Biochemist: The target is a DUF2528 domain-containing protein from Acinetobacter.

Target sequence: MEEYEQTHGVNFGIPEYLLCEPRTYKVNLNSWHESTCDLEFTVVIKCTDAELHEHNNFWSGHQHRLDDNKGDVVAVILKMIGRKVFWYCYENGFSRFTGAALANEIFQQEGWLSDCFEITKLHFENLVDDDEFEFEPVVVES

Starting binder: SRPLTPRQAEKIFALLIKMLDHSEAKGRNVDEAREAAEMAERALRRGLLAEFKRHFDRAKDIFLFGAPRRR

This is the structural model for those sequences.
Amino acid sequence: MEEYEQTHGVNFGIPEYLLCEPRTYKVNLNSWHESTCDLEFTVVIKCTDAELHEHNNFWSGHQHRLDDNKGDVVAVILKMIGRKVFWYCYENGFSRFTGAALANEIFQQEGWLSDCFEITKLHFENLVDDDEFEFEPVVVES
Amino acid sequence: SRPLTPRQAEKIFALLIKMLDHSEAKGRNVDEAREAAEMAERALRRGLLAEFKRHFDRAKDIFLFGAPRRR
Repeated sequence: MEEYEQTHGVNFGIPEYLLCEPRTYKVNLNSWHESTCDLEFTVVIKCTDAELHEHNNFWSGHQHRLDDNKGDVVAVILKMIGRKVFWYCYENGFSRFTGAALANEIFQQEGWLSDCFEITKLHFENLVDDDEFEFEPVVVES
Repeated sequence: SRPLTPRQAEKIFALLIKMLDHSEAKGRNVDEAREAAEMAERALRRGLLAEFKRHFDRAKDIFLFGAPRRR
């Protein structure tokens, strides 16, 4: 390791397009009429718009999503992440007590495996589902 | 990932079908996602929960994002 790099700077080998400022967004799901779920999360985007396009382009619906968002790939990606987070939380029975770390498991799946994204806050609550109730008799001792 | 119970499988499948129906009513073509969902339904009726989940996940991805572009 060169001593000059350690005293005057680091990461000379990192391409300039990979040296981008993190971008942080809060995402809310408030408009799905048949859902009784609250979802809000905070996500950090750690990569360039070119890398966001690569994520979008993995799937066949990529051009339609981009057109619907007037070319704004950040909006496209945030909506895709939102849909993925919702289904992950719903399928796994997350509650208001579930921490954000578990939601990051979505970034270990095909099409999503990267260091581009980190969920740092999560609020999910499935508000009412009668099928979630269980009961049993108890013996009361006096 | 948690083990999937038959009741949970029915719940998540019902939600996906509602979303497909809603999107189709708005004019979107959901045929490919619905085909995968039909395979998931057949597996569910046979009690094959692992097979159900594979087809369910495929149907969900197609609905949410489209088909993967890799072969």

Structural biologist: Every structure and outcome we discuss is computed rather than measured.

Biochemist: What does Arg7Met/Leu64Gln/Arg70Lys do to the binder?

Structural biologist: The modelled interface holds about level, so the starting design remains our reference. In binder helix 3, Leu64 rests against target Arg83 and Trp87; glutamine keeps the first contact and hydrogen-bonds to the tryptophan. Binder positions 7 and 70 are peripheral. Some other contacts disappear, including the salt bridge from binder Asp61 to target Lys84, so gains and losses may cancel.

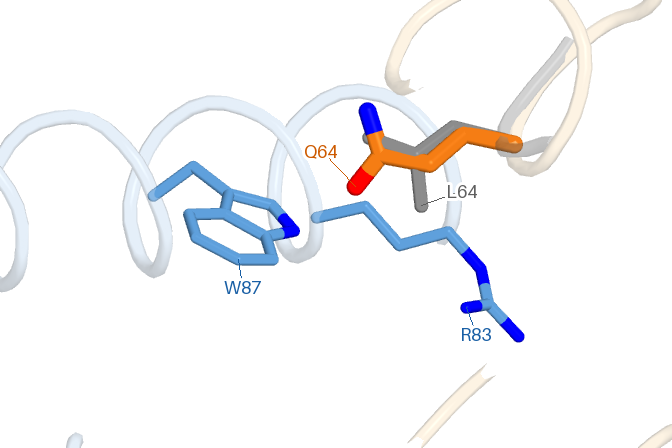
Leu64Gln beside target Arg83 and Trp87, with the old side chain gray, the new one orange and target residues blue. Here and below, any dashes link polar atoms that lie close in one sampled model; the text goes by what most predictions agree on, which may be fewer bonds.

Biochemist: And Arg7Asn by itself?

Structural biologist: The calculation is essentially indifferent, and the reference stays. Arg7, in binder helix 1, only grazes target Asp131, and asparagine finds no lasting partner. That glancing approach of opposite charges seems to contribute little.

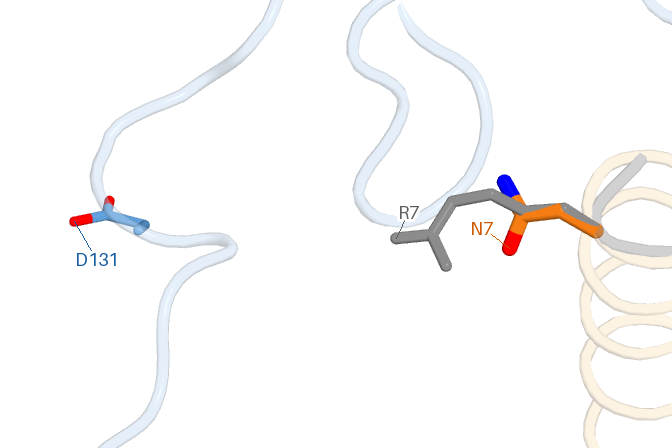
Arg7Asn with target Asp131.

Biochemist: How does the Arg2Ile/Leu15Gln/Lys18Arg mutant fare?

Structural biologist: It is strongly disfavored by the calculation, which cannot place it reliably on the target. In the reference, binder Arg2 touches target Asn92, binder Lys18 has no regular partner, and Leu15 in helix 1 nestles against target Phe86, Trp87 and Tyr90. A polar amide would suit that aromatic patch poorly, though its effect isn't isolated.

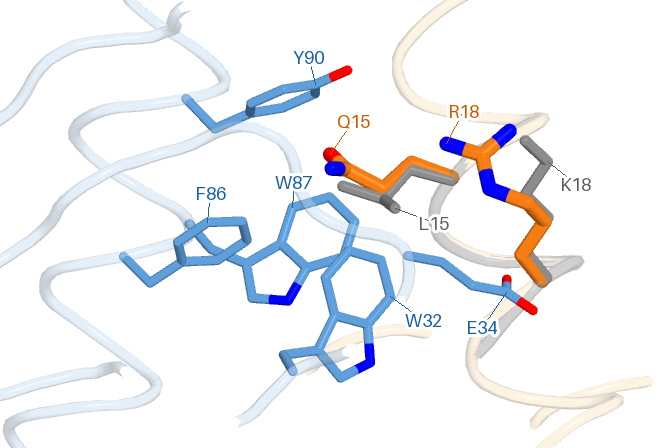
Leu15Gln/Lys18Arg laid onto the reference pose, with target Trp32, Glu34, Phe86, Trp87 and Tyr90.

Biochemist: What about Gln8Arg?

Structural biologist: The modelled interface improves, and this mutant becomes the reference. Gln8 in binder helix 1 makes no consistent contact, whereas arginine just reaches target Glu91. A longer, positive side chain near that carboxylate plausibly adds attraction, but so light a touch is only a partial explanation.

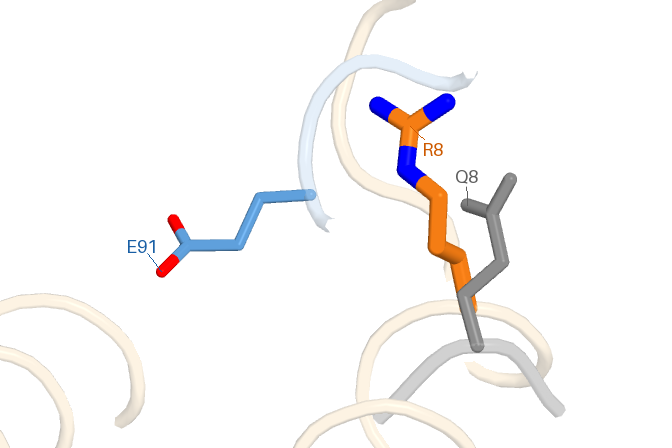
Gln8Arg with target Glu91.

Biochemist: With Arg8 in place, what comes of Ser1Glu/Leu16His/Phe65Asp?

Structural biologist: It is expected to hurt badly, and no dependable bound arrangement emerges. Binder Ser1 has no steady contact, but Leu16 lies against target Trp87, and Phe65 of binder helix 3 sits among target Trp59, Met80, Lys84 and Trp112. Making both hydrophobic contacts polar is the likely problem, particularly since a buried aspartate must shed tightly held water.

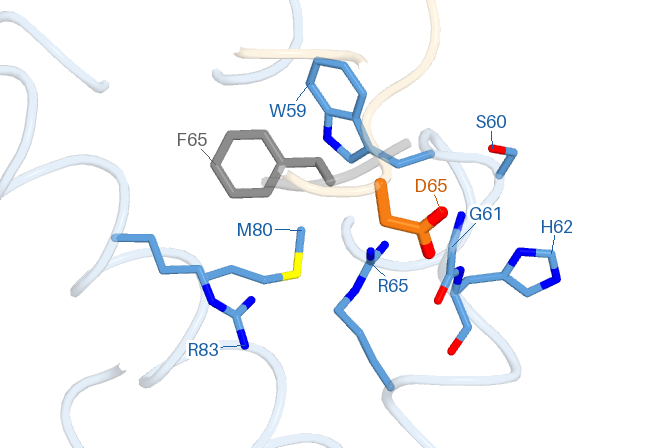
Phe65Asp laid onto the reference pose, with target residues including Trp59, Arg65, Met80 and Arg83.

Biochemist: How about Lys11Arg/Lys60Ser/Arg69Lys?

Structural biologist: The modelled interface deteriorates sharply, leaving the binder's position uncertain. In the reference, binder Lys11 leans on target Tyr90, and binder Arg69 runs along target Phe58, Trp59, Ser60 and His62. Binder Lys60 both covers target Trp87 and forms a salt bridge with Glu91. Serine lacks the length and charge for those jobs, although the other changes may share the blame.

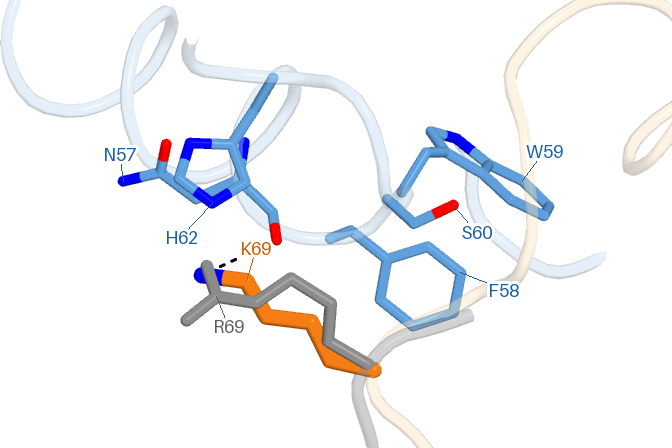
Arg69Lys with target Asn57, Phe58, Trp59, Ser60 and His62.

Biochemist: What is predicted for Arg8Lys/Met19Leu/Asp57Lys?

Structural biologist: The calculation heavily disfavors it and finds no convincing complex. Beforehand, binder Met19 touches target Trp87, while binder Arg8 and Asp57 lie near target Glu91. Two changes are chemically conservative, and Asp57Lys would seem to relieve a repulsion, so the contacts don't explain this result.

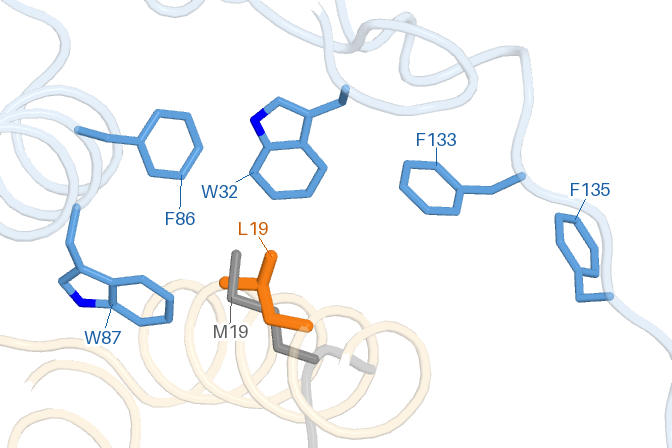
Met19Leu with target Trp32, Phe86, Trp87, Phe133 and Phe135.

Biochemist: And Arg8Ser/Leu15Met/Lys18Ala?

Structural biologist: These helix 1 changes are expected to hurt severely, with no trustworthy placement of the binder. Serine probably cannot reach target Glu91 as Arg8 does, and flexible methionine may fit target Phe86, Trp87 and Tyr90 less snugly than branched leucine. Binder Lys18 has no stable contact to lose, but the three effects can't be separated.

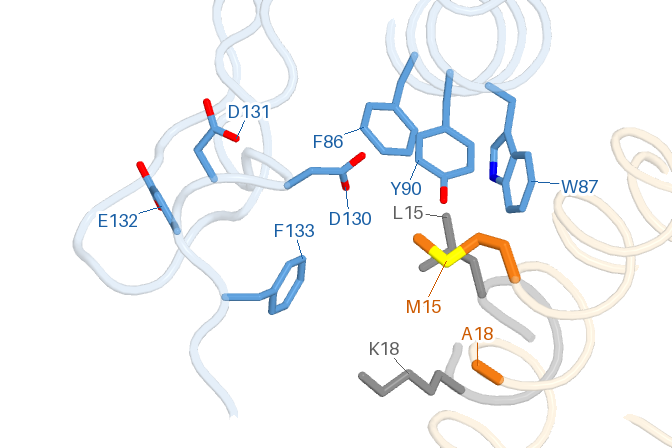
Leu15Met/Lys18Ala with target Phe86, Trp87, Tyr90 and Asp130 through Phe133.

Biochemist: What does Lys11Gln do alone?

Structural biologist: The modelled interface deteriorates greatly. Lysine lies against target Tyr90, while glutamine has no lasting contact. Binder Leu15 also loses target Phe86, and a new hydrogen bond from binder Arg8 to the Tyr90 backbone evidently doesn't compensate. Lysine's long hydrocarbon stem may help seat helix 1 against the tyrosine ring.

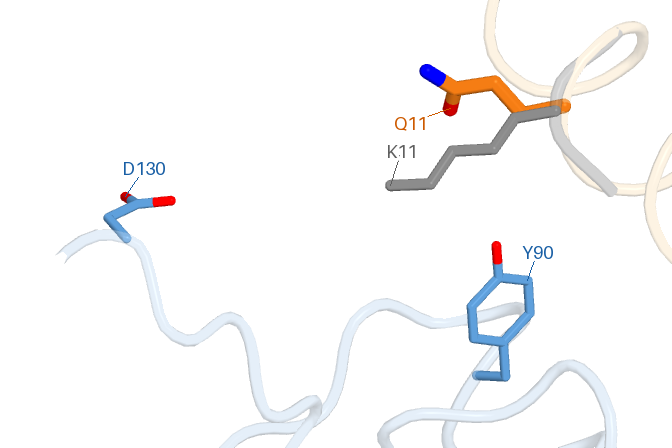
Lys11Gln with target Tyr90 and Asp130.

Biochemist: What happens with Lys26Tyr?

Structural biologist: It is strongly disfavored by the calculation. Neither lysine nor tyrosine at this position, farther along binder helix 1, consistently touches the target, so the contacts offer no explanation.

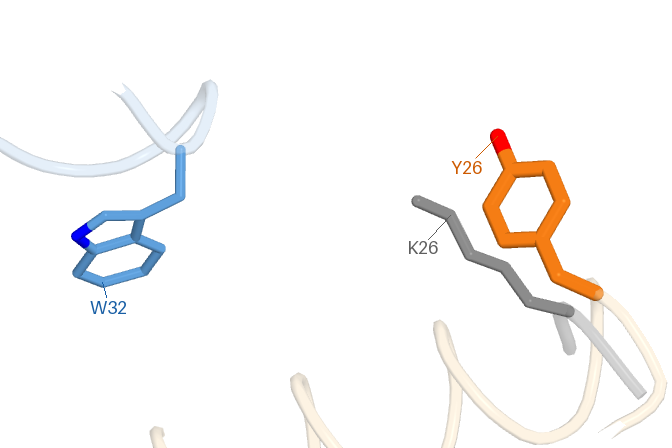
Lys26Tyr with target Trp32.

Biochemist: How does Leu15Pro/Lys18Arg/Lys53Met compare with the reference?

Structural biologist: It is expected to hurt a great deal, and the binder can't be positioned with confidence. Proline removes the leucine that meets target Phe86, Trp87 and Tyr90 and, lacking a backbone amide hydrogen, may distort helix 1. Methionine cannot keep binder Lys53's salt bridge to target Glu91. Either loss seems a likelier cause than the change at unengaged Lys18.

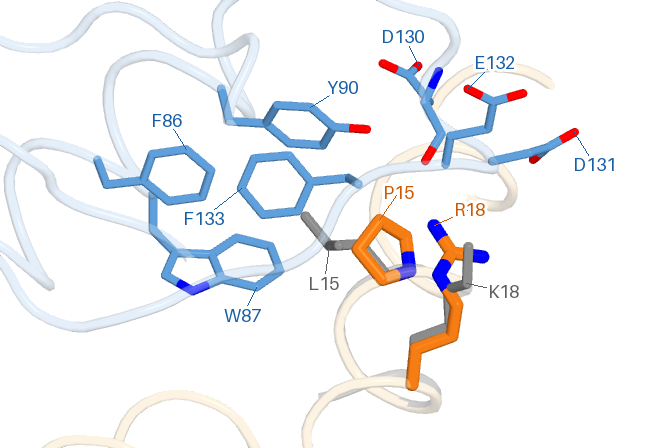
Leu15Pro/Lys18Arg laid onto the reference pose, with target residues including Phe86, Trp87 and Tyr90.

Biochemist: What about Glu35Arg/Ala67His/Arg69Lys?

Structural biologist: This mutant is favored by the calculation and becomes the reference. In the binder's tail, His67 keeps alanine's hydrogen bonds with target Ser60. Lys69 retains the packing and backbone pairing with target Phe58 but drops arginine's other contacts. Position 35, in helix 2, has no steady contact either way. Binder Leu64 gains a backbone hydrogen bond to target Arg83, while binder Phe65 loses one with target Gly61. None of this clearly explains the gain or singles out one change.

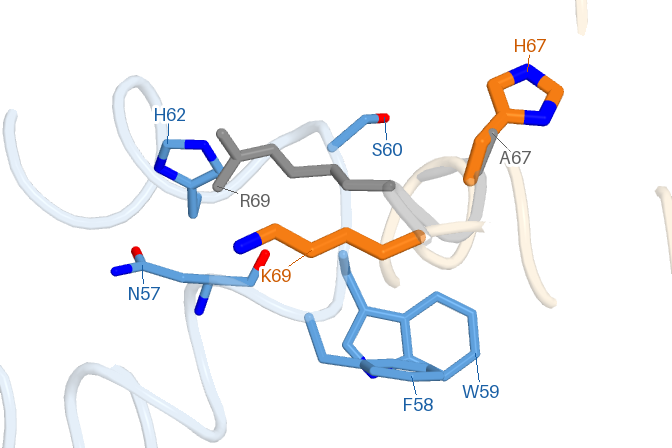
Ala67His/Arg69Lys with target Asn57, Phe58, Trp59, Ser60 and His62.

Biochemist: On that background, what does Lys11Ile/Asp61Glu/Phe65Gln do?

Structural biologist: The modelled interface deteriorates drastically, and no reliable complex remains. Binder Lys11 otherwise meets target Tyr90 and pairs with Glu132, binder Asp61 touches target Trp59, and binder Phe65 fits among target Trp59, Met80, Arg83, Lys84 and Trp112. Losing the phenyl ring is a plausible cause, but position 11 is already sensitive on its own.

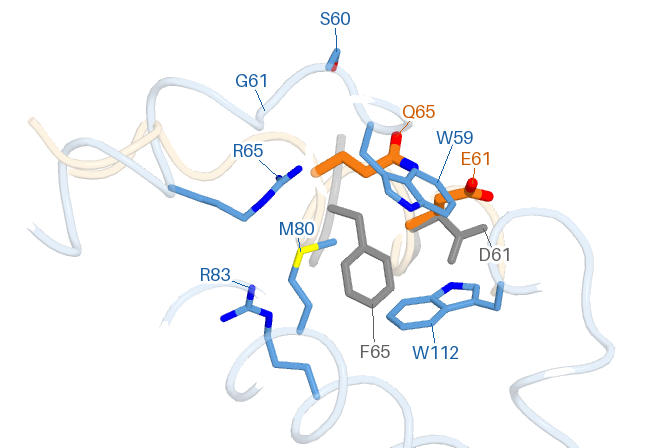
Asp61Glu/Phe65Gln laid onto the reference pose, with target residues including Trp59, Met80, Arg83 and Trp112.

Biochemist: And Arg8His?

Structural biologist: It is expected to make little difference, so the reference keeps Arg8. Arginine brushes target Glu91 and Gly93; histidine settles against Glu91 and hydrogen-bonds to its backbone. Since histidine is mostly neutral, a close polar contact may be able to stand in for a full positive charge.

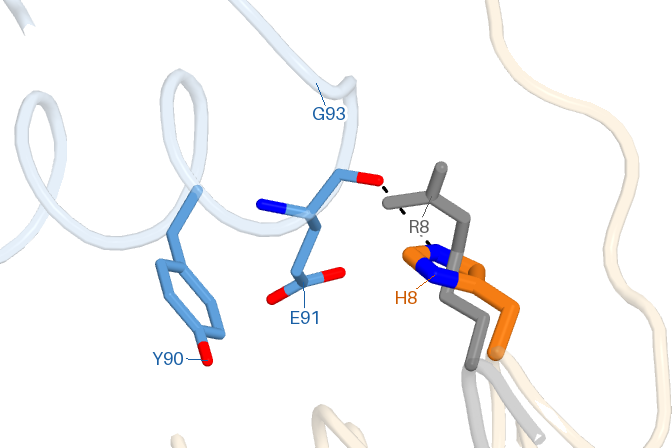
Arg8His with target Tyr90, Glu91 and Gly93.

Biochemist: What is the effect of Asp61Met?

Structural biologist: The calculation disfavors it. Both side chains touch target Trp59 from binder helix 3, but packing is lost elsewhere: binder Lys11, Ile12 and Phe65 part from target Tyr90, Glu91 and Arg83, respectively. The larger residue may shift the binder, so a neighboring tryptophan doesn't guarantee a benefit from extra hydrophobicity.

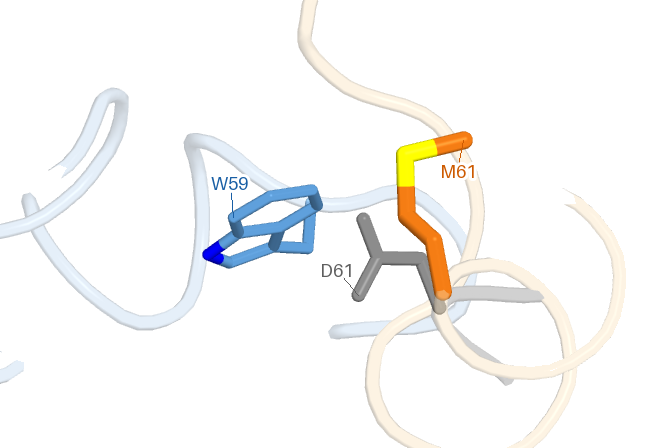
Asp61Met with target Trp59.

Biochemist: How does Ile12Phe/Lys60Pro/Lys69Ser fare?

Structural biologist: It is expected to hurt greatly, with no credible bound position. Phenylalanine may crowd the spot where binder Ile12 meets target Tyr90 and Glu91. Proline gives up binder Lys60's contacts with target Trp87 and Glu91 and could kink helix 3, while serine offers target Phe58 less surface than Lys69 does. Any of these could contribute.

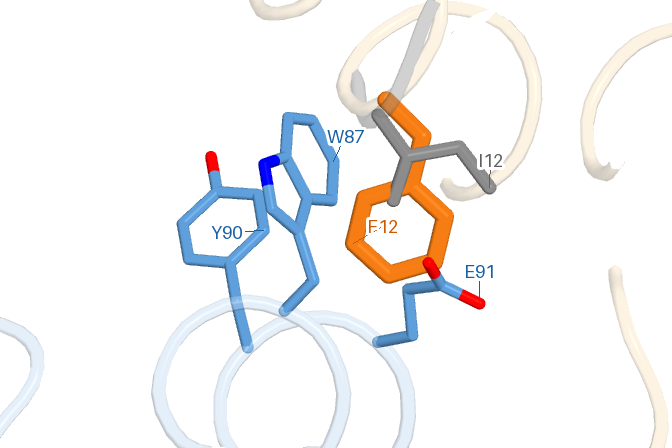
Ile12Phe laid onto the reference pose, with target Trp87, Tyr90 and Glu91.

Biochemist: What about Lys11Leu?

Structural biologist: The modelled interface deteriorates. Leucine only skims target Tyr90 and cannot reproduce lysine's salt bridge with target Glu132. Together with the glutamine result, this suggests that neither hydrophobicity nor polarity alone suffices at binder position 11, where lysine supplies both reach and a charged tip.

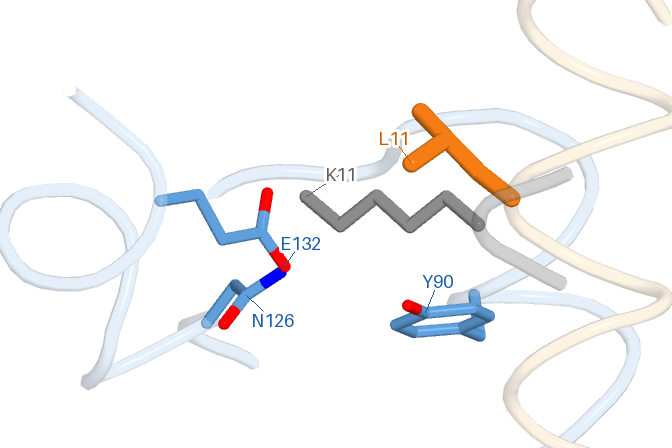
Lys11Leu with target Tyr90, Asn126 and Glu132.

Biochemist: And Lys60Arg?

Structural biologist: That change is expected to help, and it enters the reference. Arginine preserves this helix 3 position's contact with target Trp87 and salt bridge to Glu91, and adds packing against the glutamate. Its broad, flat guanidinium group may suit those neighbors better. It also approaches positively charged target Lys84, but binder Asp61 regains its salt bridge to that lysine, perhaps offsetting the repulsion. The gain comes despite binder Met19 losing target Phe86 and binder Leu64 losing its hydrogen bond to target Arg83.

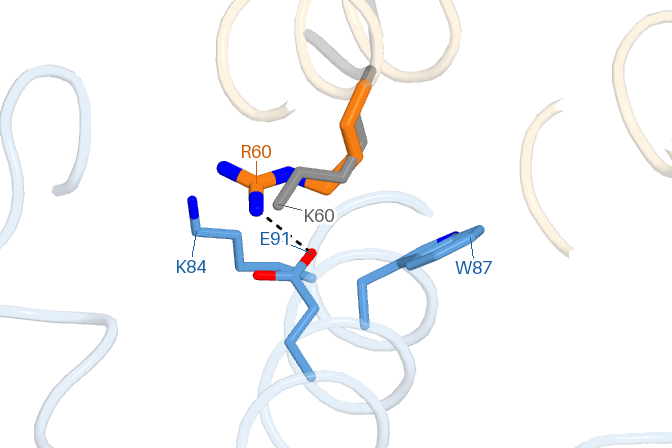
Lys60Arg with target Lys84, Trp87 and Glu91.

Biochemist: Which design comes out best overall?

Structural biologist: The one carrying Gln8Arg/Glu35Arg/Lys60Arg/Ala67His/Arg69Lys. It is strongly favored over the starting design by the calculation, and its interface is confidently predicted.

Its sequence is: SRPLTPRRAEKIFALLIKMLDHSEAKGRNVDEARRAAEMAERALRRGLLAEFKRHFDRARDIFLFGHPKRR

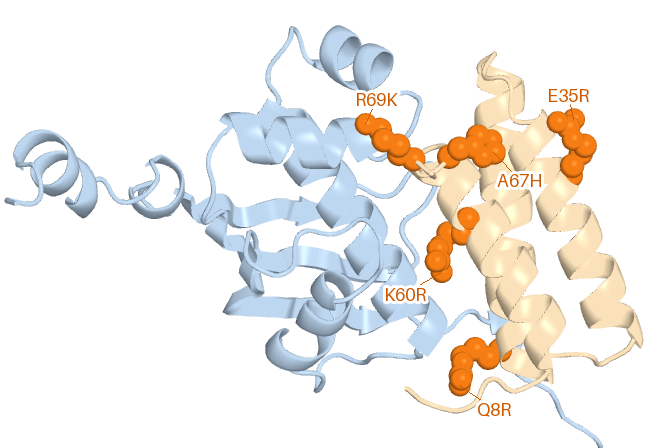
The whole final complex, with the target pale blue, the binder pale orange and side chains that differ from the start as orange spheres.

Biochemist: So what does this target want from a binder?

Structural biologist: The predictions favor hydrophobic cover for target Phe86, Trp87 and Tyr90, supplied by binder Ile12, Leu15, Leu16, Met19, Phe56 and Leu64, though glutamine appears tolerable at 64. They also favor keeping binder Phe65 among target Trp59, Met80, Lys84 and Trp112. The evidence for these positions comes from contacts and combined changes, so their individual importance is uncertain.

Around target Glu91, the calculation prefers arginine at binder position 60 and arginine or histidine at 8, with binder Lys53 providing another salt bridge. Single changes also support retaining binder Lys11, Asp61 and, for unclear reasons, Lys26. Binder positions 67 and 69 pair with target Ser60 and Phe58 through the backbone, which may explain why they accept histidine and lysine.

The predictions argue against polar replacements at binder positions 15, 16 and 65, proline within the contacting helices, and shorter, uncharged residues at 11 and 60. Even mild-looking changes along the contact face can be heavily disfavored in combination.